Our target was a helix-turn-helix transcriptional regulator from an unclassified Butyrivibrio, or possibly one domain of it.

Its sequence was: MFDILGRITELRNERGWSVYRLAKNAKIPQSSMATWYNKELAPPMEAIEKMCMAFGITLAEFFEEKHTDNAETLLAKHRKLADLSQEELAKRAGISVESICAYEQGKRDISRAQYRIVKRLASVLECNADDIVENS

We started from this 81-residue, three-helix minibinder: MSKEKKLSKEERKLLKKAVKDFNRLFKKYAKEILKMSPSAFLDIIYNEVQKLKKHSKAAAKELRKVGLAFYRAWKEKKKKQ

This is the structural model for those sequences.
Amino acid sequence: MFDILGRITELRNERGWSVYRLAKNAKIPQSSMATWYNKELAPPMEAIEKMCMAFGITLAEFFEEKHTDNAETLLAKHRKLADLSQEELAKRAGISVESICAYEQGKRDISRAQYRIVKRLASVLECNADDIVENS
Amino acid sequence: MSKEKKLSKEERKLLKKAVKDFNRLFKKYAKEILKMSPSAFLDIIYNEVQKLKKHSKAAAKELRKVGLAFYRAWKEKKKKQ
Repeated sequence: MFDILGRITELRNERGWSVYRLAKNAKIPQSSMATWYNKELAPPMEAIEKMCMAFGITLAEFFEEKHTDNAETLLAKHRKLADLSQEELAKRAGISVESICAYEQGKRDISRAQYRIVKRLASVLECNADDIVENS
Repeated sequence: MSKEKKLSKEERKLLKKAVKDFNRLFKKYAKEILKMSPSAFLDIIYNEVQKLKKHSKAAAKELRKVGLAFYRAWKEKKKKQ
């Protein structure tokens, strides 16, 4: 899933900013920044907004995927959002765990899957079929 | 409205705050959000749900439903552009 602290670190390194400098520029308490980094916690969205302002970027630019995160499929993201393992999704959708794994890895093209399979996956994930079938 | 497990008063308060914060974000950044990829939009929802989950799994489940409703509305609005 998206690495918020990794993205923040990337953006401050591009500007040559320490954590201290970022906190100062974003008007965020030093102790808050230290806590998030030390405990590997996602900052609250209000803090991310302040950091985006300090970096001079939009929220959309902050969350844009630019590397290996592009390999994570919409199926995988919806499954994780539903708090399901691959095994539990497979069991509830009535397909093999191997098929789920292959779809999530992009080894098997979910856009070519039988309609009934995609509908079962979408039903379990409480989304629509077009939410997990992506032509990027 | 939901007939799922009832939330305590404290859990409802946490959920209400999380939903308010979510609404504020999407109102303030409406134009930016329409330019986001579906993947980026889901990442925002996931992060908010995971933060709430640390306090209440039940409230996080409700926040997920709210987030997916926003995601659905966002996809429909994006298609009309």

The site on the target was mostly helical. It offered hydrophobic side chains, including M45, L59, F63 and L81, among charged ones such as E49, K77, D130 and D131. Every structure and change in binding you will hear about was computed, and none was measured. Each round mutated the binder and compared it with the best design so far, the reference.

With L42N+I44M in place, the target was predicted to be engaged far worse than by the starting design. Binder L42 had rested against target K77 and H78, and binder I44 against target F63. The mutant could not be placed reliably on the target, so there were no new contacts to explain the loss.

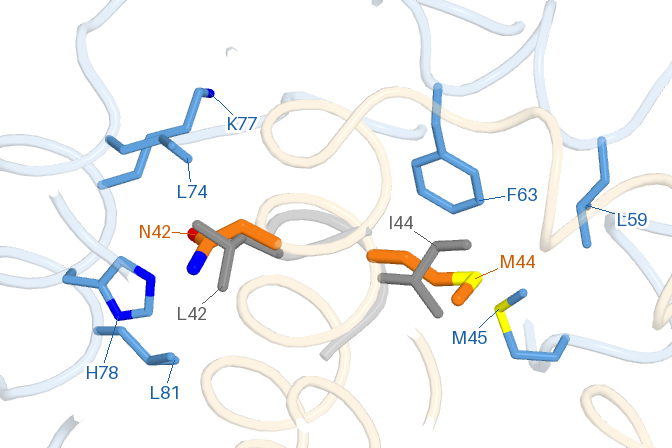
L42N+I44M near target F63, K77 and H78, with old side chains gray, new ones orange and target residues blue. The close-ups each come from a single predicted structure, whose polar contacts are dashed; the text follows the consensus of the predictions, so the two can differ.

The next round, E32D+S39K+K51Y, probably made a better binder. On helix 1, the shorter D32 added hydrogen bonds to target T58 and the backbone of A60. On helix 2, K39 gave up serine's hydrogen bonds to target E65 and K77, but lay along T73, L74 and K77, bonded to the E72 backbone and formed a salt bridge with E134. Binder Y51 traded a hydrogen bond to the target's P43 backbone for contact with P44. Any of them could have helped, and together they became the reference.

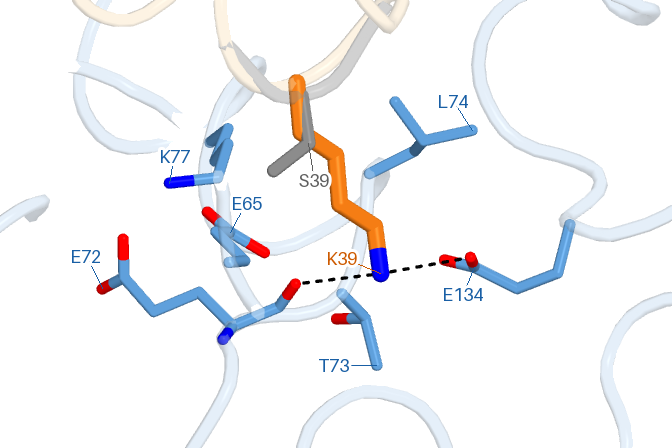
S39K with target E65, E72, T73, L74, K77 and E134.

What N47A+K79N produced was essentially unaltered predicted binding. Binder N47, on helix 2, had touched target I4 and hydrogen-bonded to the P43 backbone, whereas alanine only grazed I4 and M45. Position 79 made no lasting contact either way. The hydrogen bond seemed dispensable, and the reference stayed.

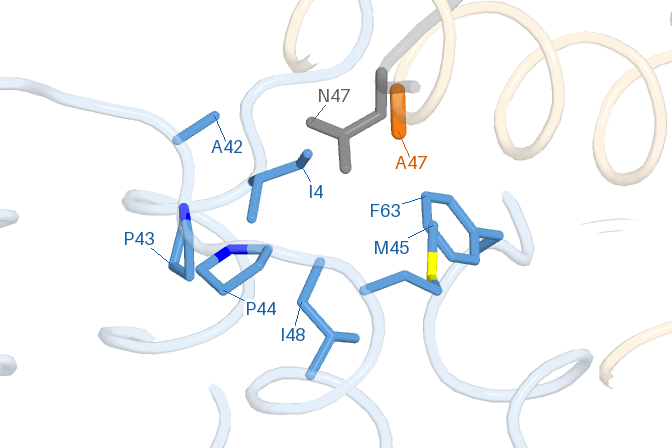
N47A with target I4, P43 and M45.

It seemed from the prediction that N47D+R64K was strongly unfavorable to binding, and it was dropped. Binder D47 lost asparagine's contacts and only brushed target M1 and F2. On helix 3, K64 kept target L81 but lost arginine's contacts with A82, the L125 backbone and E126. Since alanine had been tolerated at 47, a charge beside hydrophobic residues was one possible cause.

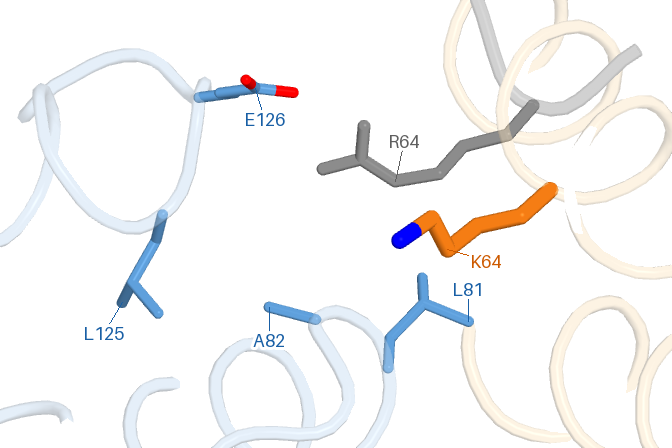
R64K with target L81, A82, L125 and E126.

Given P38S+A40V, the binder was expected to bind about as before. At the start of helix 2, serine skimmed target L74 just as proline had, while valine kept alanine's contact with target F63 and added T68. That extra contact brought no evident gain, and the reference stood.

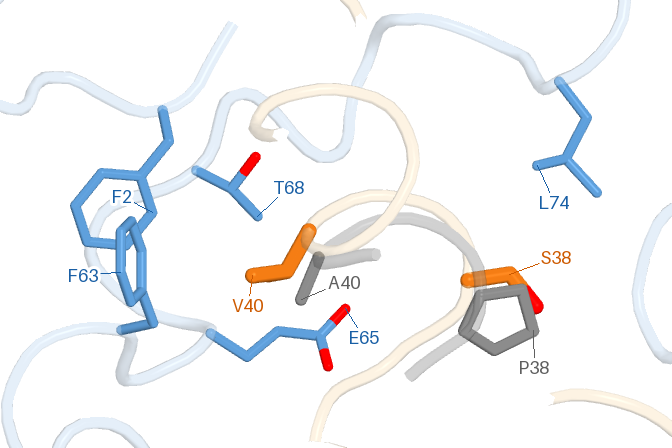
P38S+A40V with target F63, T68 and L74.

With Y29H+A73I, the modelled binder engaged the target better than the reference did, and replaced it. On helix 1, histidine did what tyrosine had done, hydrogen-bonding to target E49 and lying against E49 and L59. Position 73 stayed off the interface. Binder K39 gained a salt bridge to target E65, but the mutated residues' own contacts did not explain the improvement.

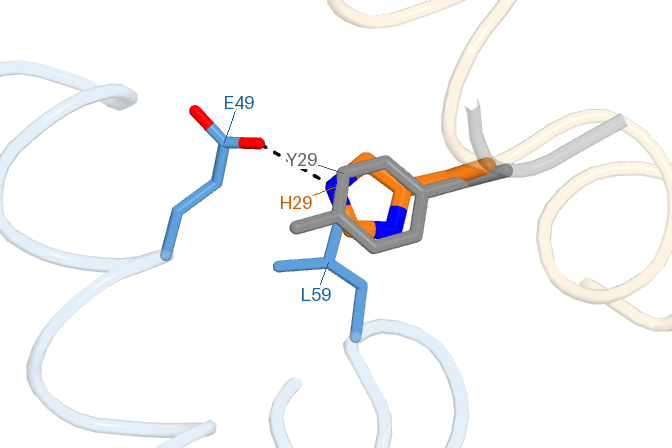
Y29H with target E49 and L59.

L25A+I45Q probably made a worse binder and was set aside. Binder L25 had covered target M45, E49 and L59, while alanine reached only M45. On helix 2, glutamine scarcely met target L81, where isoleucine had sat. Both mutations removed hydrophobic contact, a plausible cost that we could not divide between them.

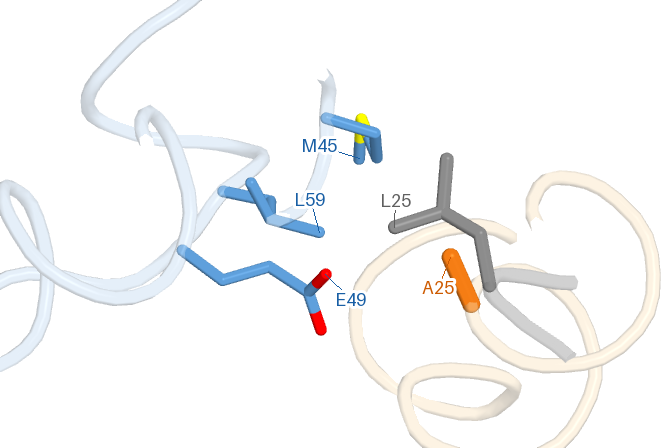
L25A with target M45, E49 and L59.

M36V+R64V left predicted binding about where it was, so the reference held. In the binder's loop, valine kept target A60 but lost L59. V64 retained only target L81, giving up even the salt bridge to E126. Arginine's extra contacts therefore looked optional, which cast further suspicion on N47D in the earlier pair.

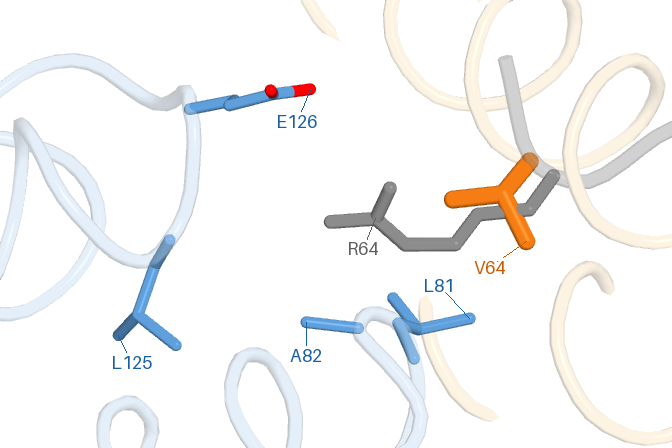
R64V with target L81, A82, L125 and E126.

I44V+R72K appeared inconsequential for computed binding and was not kept. Binder V44 still met target M45 and F63, so a smaller hydrophobic residue apparently sufficed. On helix 3, R72 had by now only faint contact with target N128 and D131, and lysine only with N128, so there was little to lose.

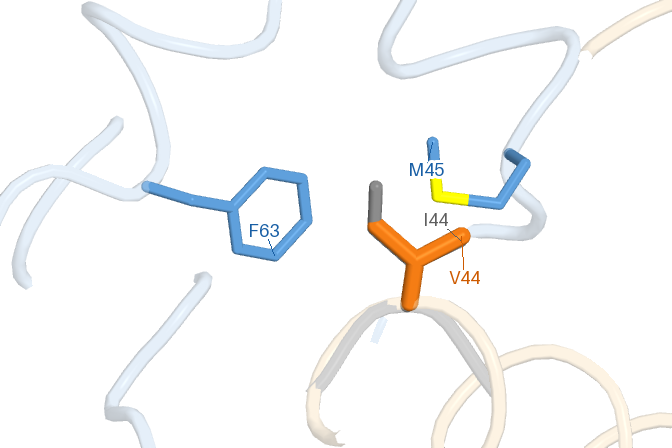
I44V with target M45 and F63.

Carrying I44M+R64V, the binder was again predicted to bind as before, and the reference remained. Methionine preserved isoleucine's contacts with target M45 and F63, and V64 once more touched only target L81. Methionine thus seemed acceptable at 44, pointing toward L42N as the trouble in the first round.

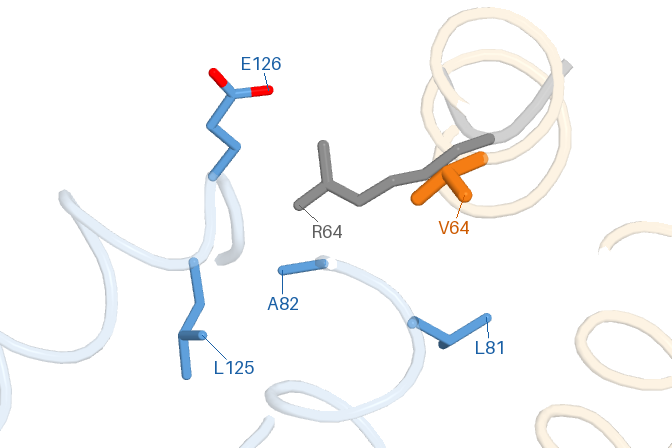
R64V with target L81, A82, L125 and E126.

With R72Y+K75Y in place, predicted engagement was worse than for the reference, and we moved on without it. Binder Y72 gained a hydrogen bond and side-chain contact with target D131. But binder K75 had formed salt bridges with both D130 and D131, and tyrosine there held on to nothing. This acidic patch probably preferred a positive charge.

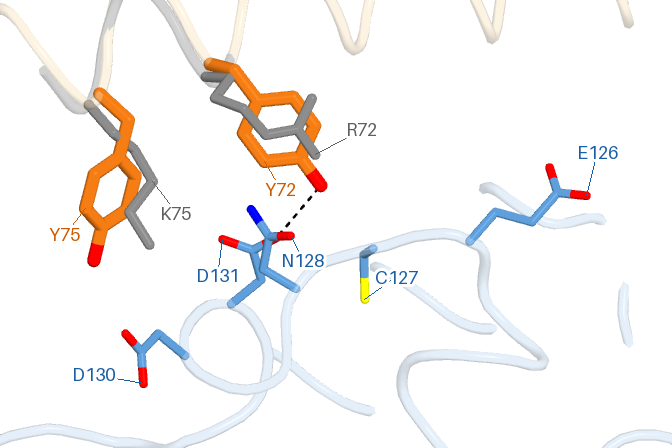
R72Y+K75Y with target N128, D130 and D131.

M36L+I44N was likely a worse binder by the prediction, and was discarded. Binder L36 kept target A60 and lost L59, just as the tolerated valine had. Binder N44 kept target F63 but lost M45. With valine and methionine both accepted at 44, the polar amide between hydrophobic neighbors was the likelier cause.

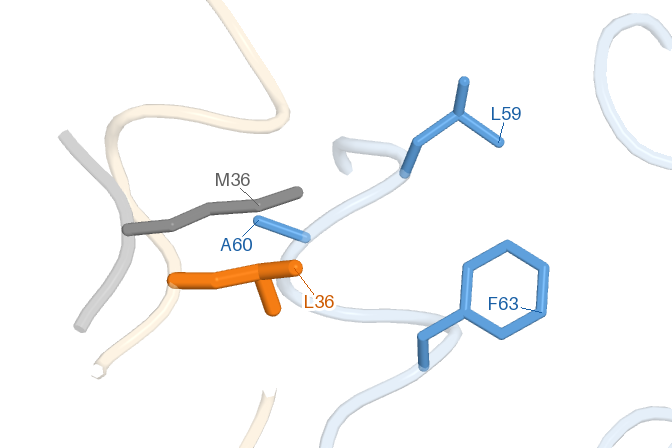
M36L with target L59, A60 and F63.

What L42N+I45H produced was weaker predicted binding, leaving the reference in place. Binder N42 still met target K77 but lost H78, while H45 stayed against target L81, which binder L68 no longer reached. Each position had now lost twice with a polar replacement, suggesting a need for hydrophobic side chains, though neither was tested alone.

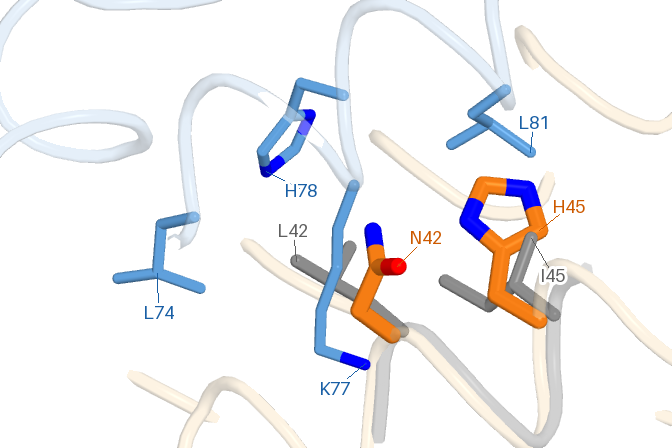
L42N+I45H with target K77, H78 and L81.

D43I+K75H appeared unfavorable to modelled binding and was not adopted. On helix 2, isoleucine kept aspartate's contacts with target F2 and F63 but could not pair with K77. Histidine at 75, usually uncharged, lost the salt bridges to target D130 and D131, as tyrosine had. Either loss of charge pairing could have been responsible.

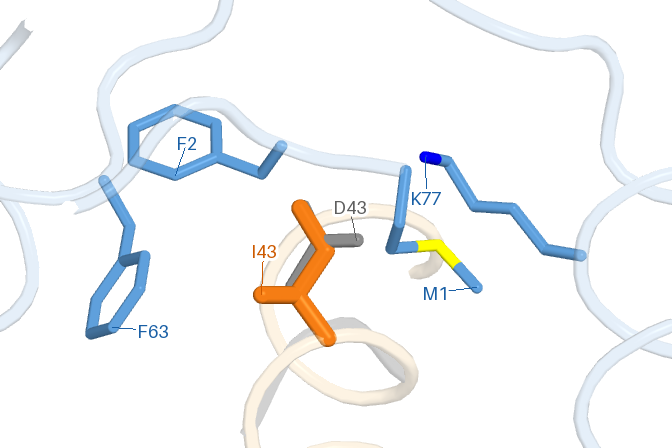
D43I with target F2, F63 and K77.

With D32N+V49L, the binder was expected to bind about as readily as the reference, which we kept. Binder N32 still touched target T58 but lost aspartate's hydrogen bonds to it and to the L59 and A60 backbone. On helix 2, leucine met target L81 as valine had, and binder L42 now reached L81 too. Either those bonds mattered little or the repacking offset them.

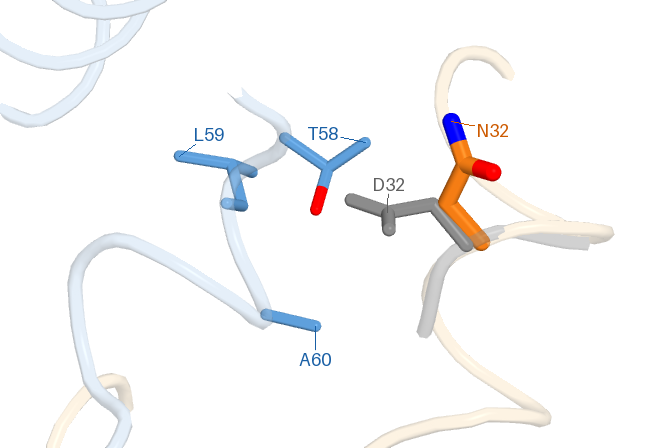
D32N with target T58, L59 and A60.

With I44M+K54Q in place, the target was predicted to be engaged better, and this became the reference. Binder M44 again met target M45 and F63. Near the end of helix 2, K54 had only grazed target L41, whereas glutamine settled against L41 and A42 and hydrogen-bonded to the A42 backbone. Binder Y51 also gained A42. This new foothold was a plausible explanation, although K54Q was never tested alone.

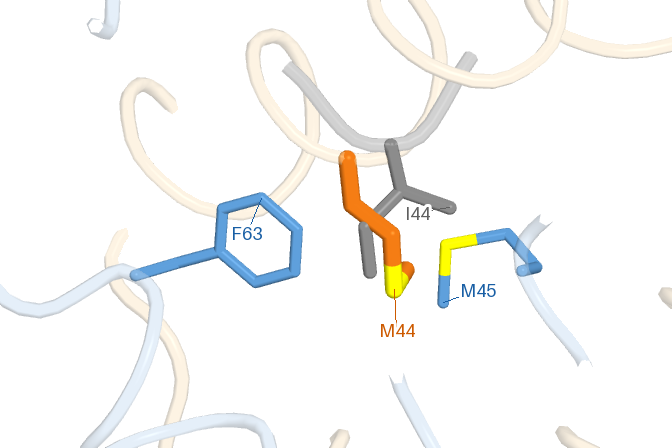
I44M with target M45 and F63.

That was the best design overall, carrying Y29H+E32D+S39K+I44M+K51Y+K54Q+A73I. It was predicted to bind far better than the starting design, with a confidently modelled interface.

Its sequence was: MSKEKKLSKEERKLLKKAVKDFNRLFKKHAKDILKMSPKAFLDMIYNEVQYLKQHSKAAAKELRKVGLAFYRIWKEKKKKQ

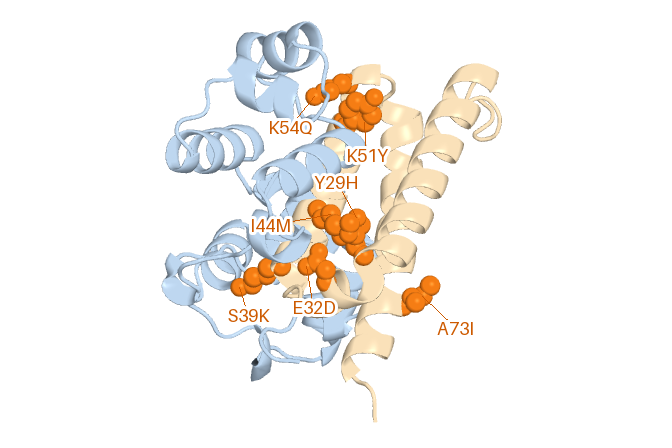
The whole final complex, with the target pale blue, the binder pale orange and side chains that differ from the start as orange spheres.

So what did this target want, bearing in mind that mutations always came in groups? The predictions favored a hydrophobic core: binder L25 against target M45, L42 against H78, I45 against L81, and methionine, isoleucine or valine at 44 against M45 and F63. Around it, they favored a positive charge at binder 75 for target D130 and D131, and possibly a negative one at 43 for K77.

At the edges, the favored designs had binder H29 beside target E49, D32 at the T58 to A60 stretch, a long, positive K39 reaching E134, and Y51 and Q54 along the L41 to P44 loop. Binder positions 36, 38, 40, 49, 64 and 72 each tolerated some change. What the predictions argued against was shrinking L25, putting polar residues at 42, 44 or 45, placing aspartate at 47, and taking the charge away from 75.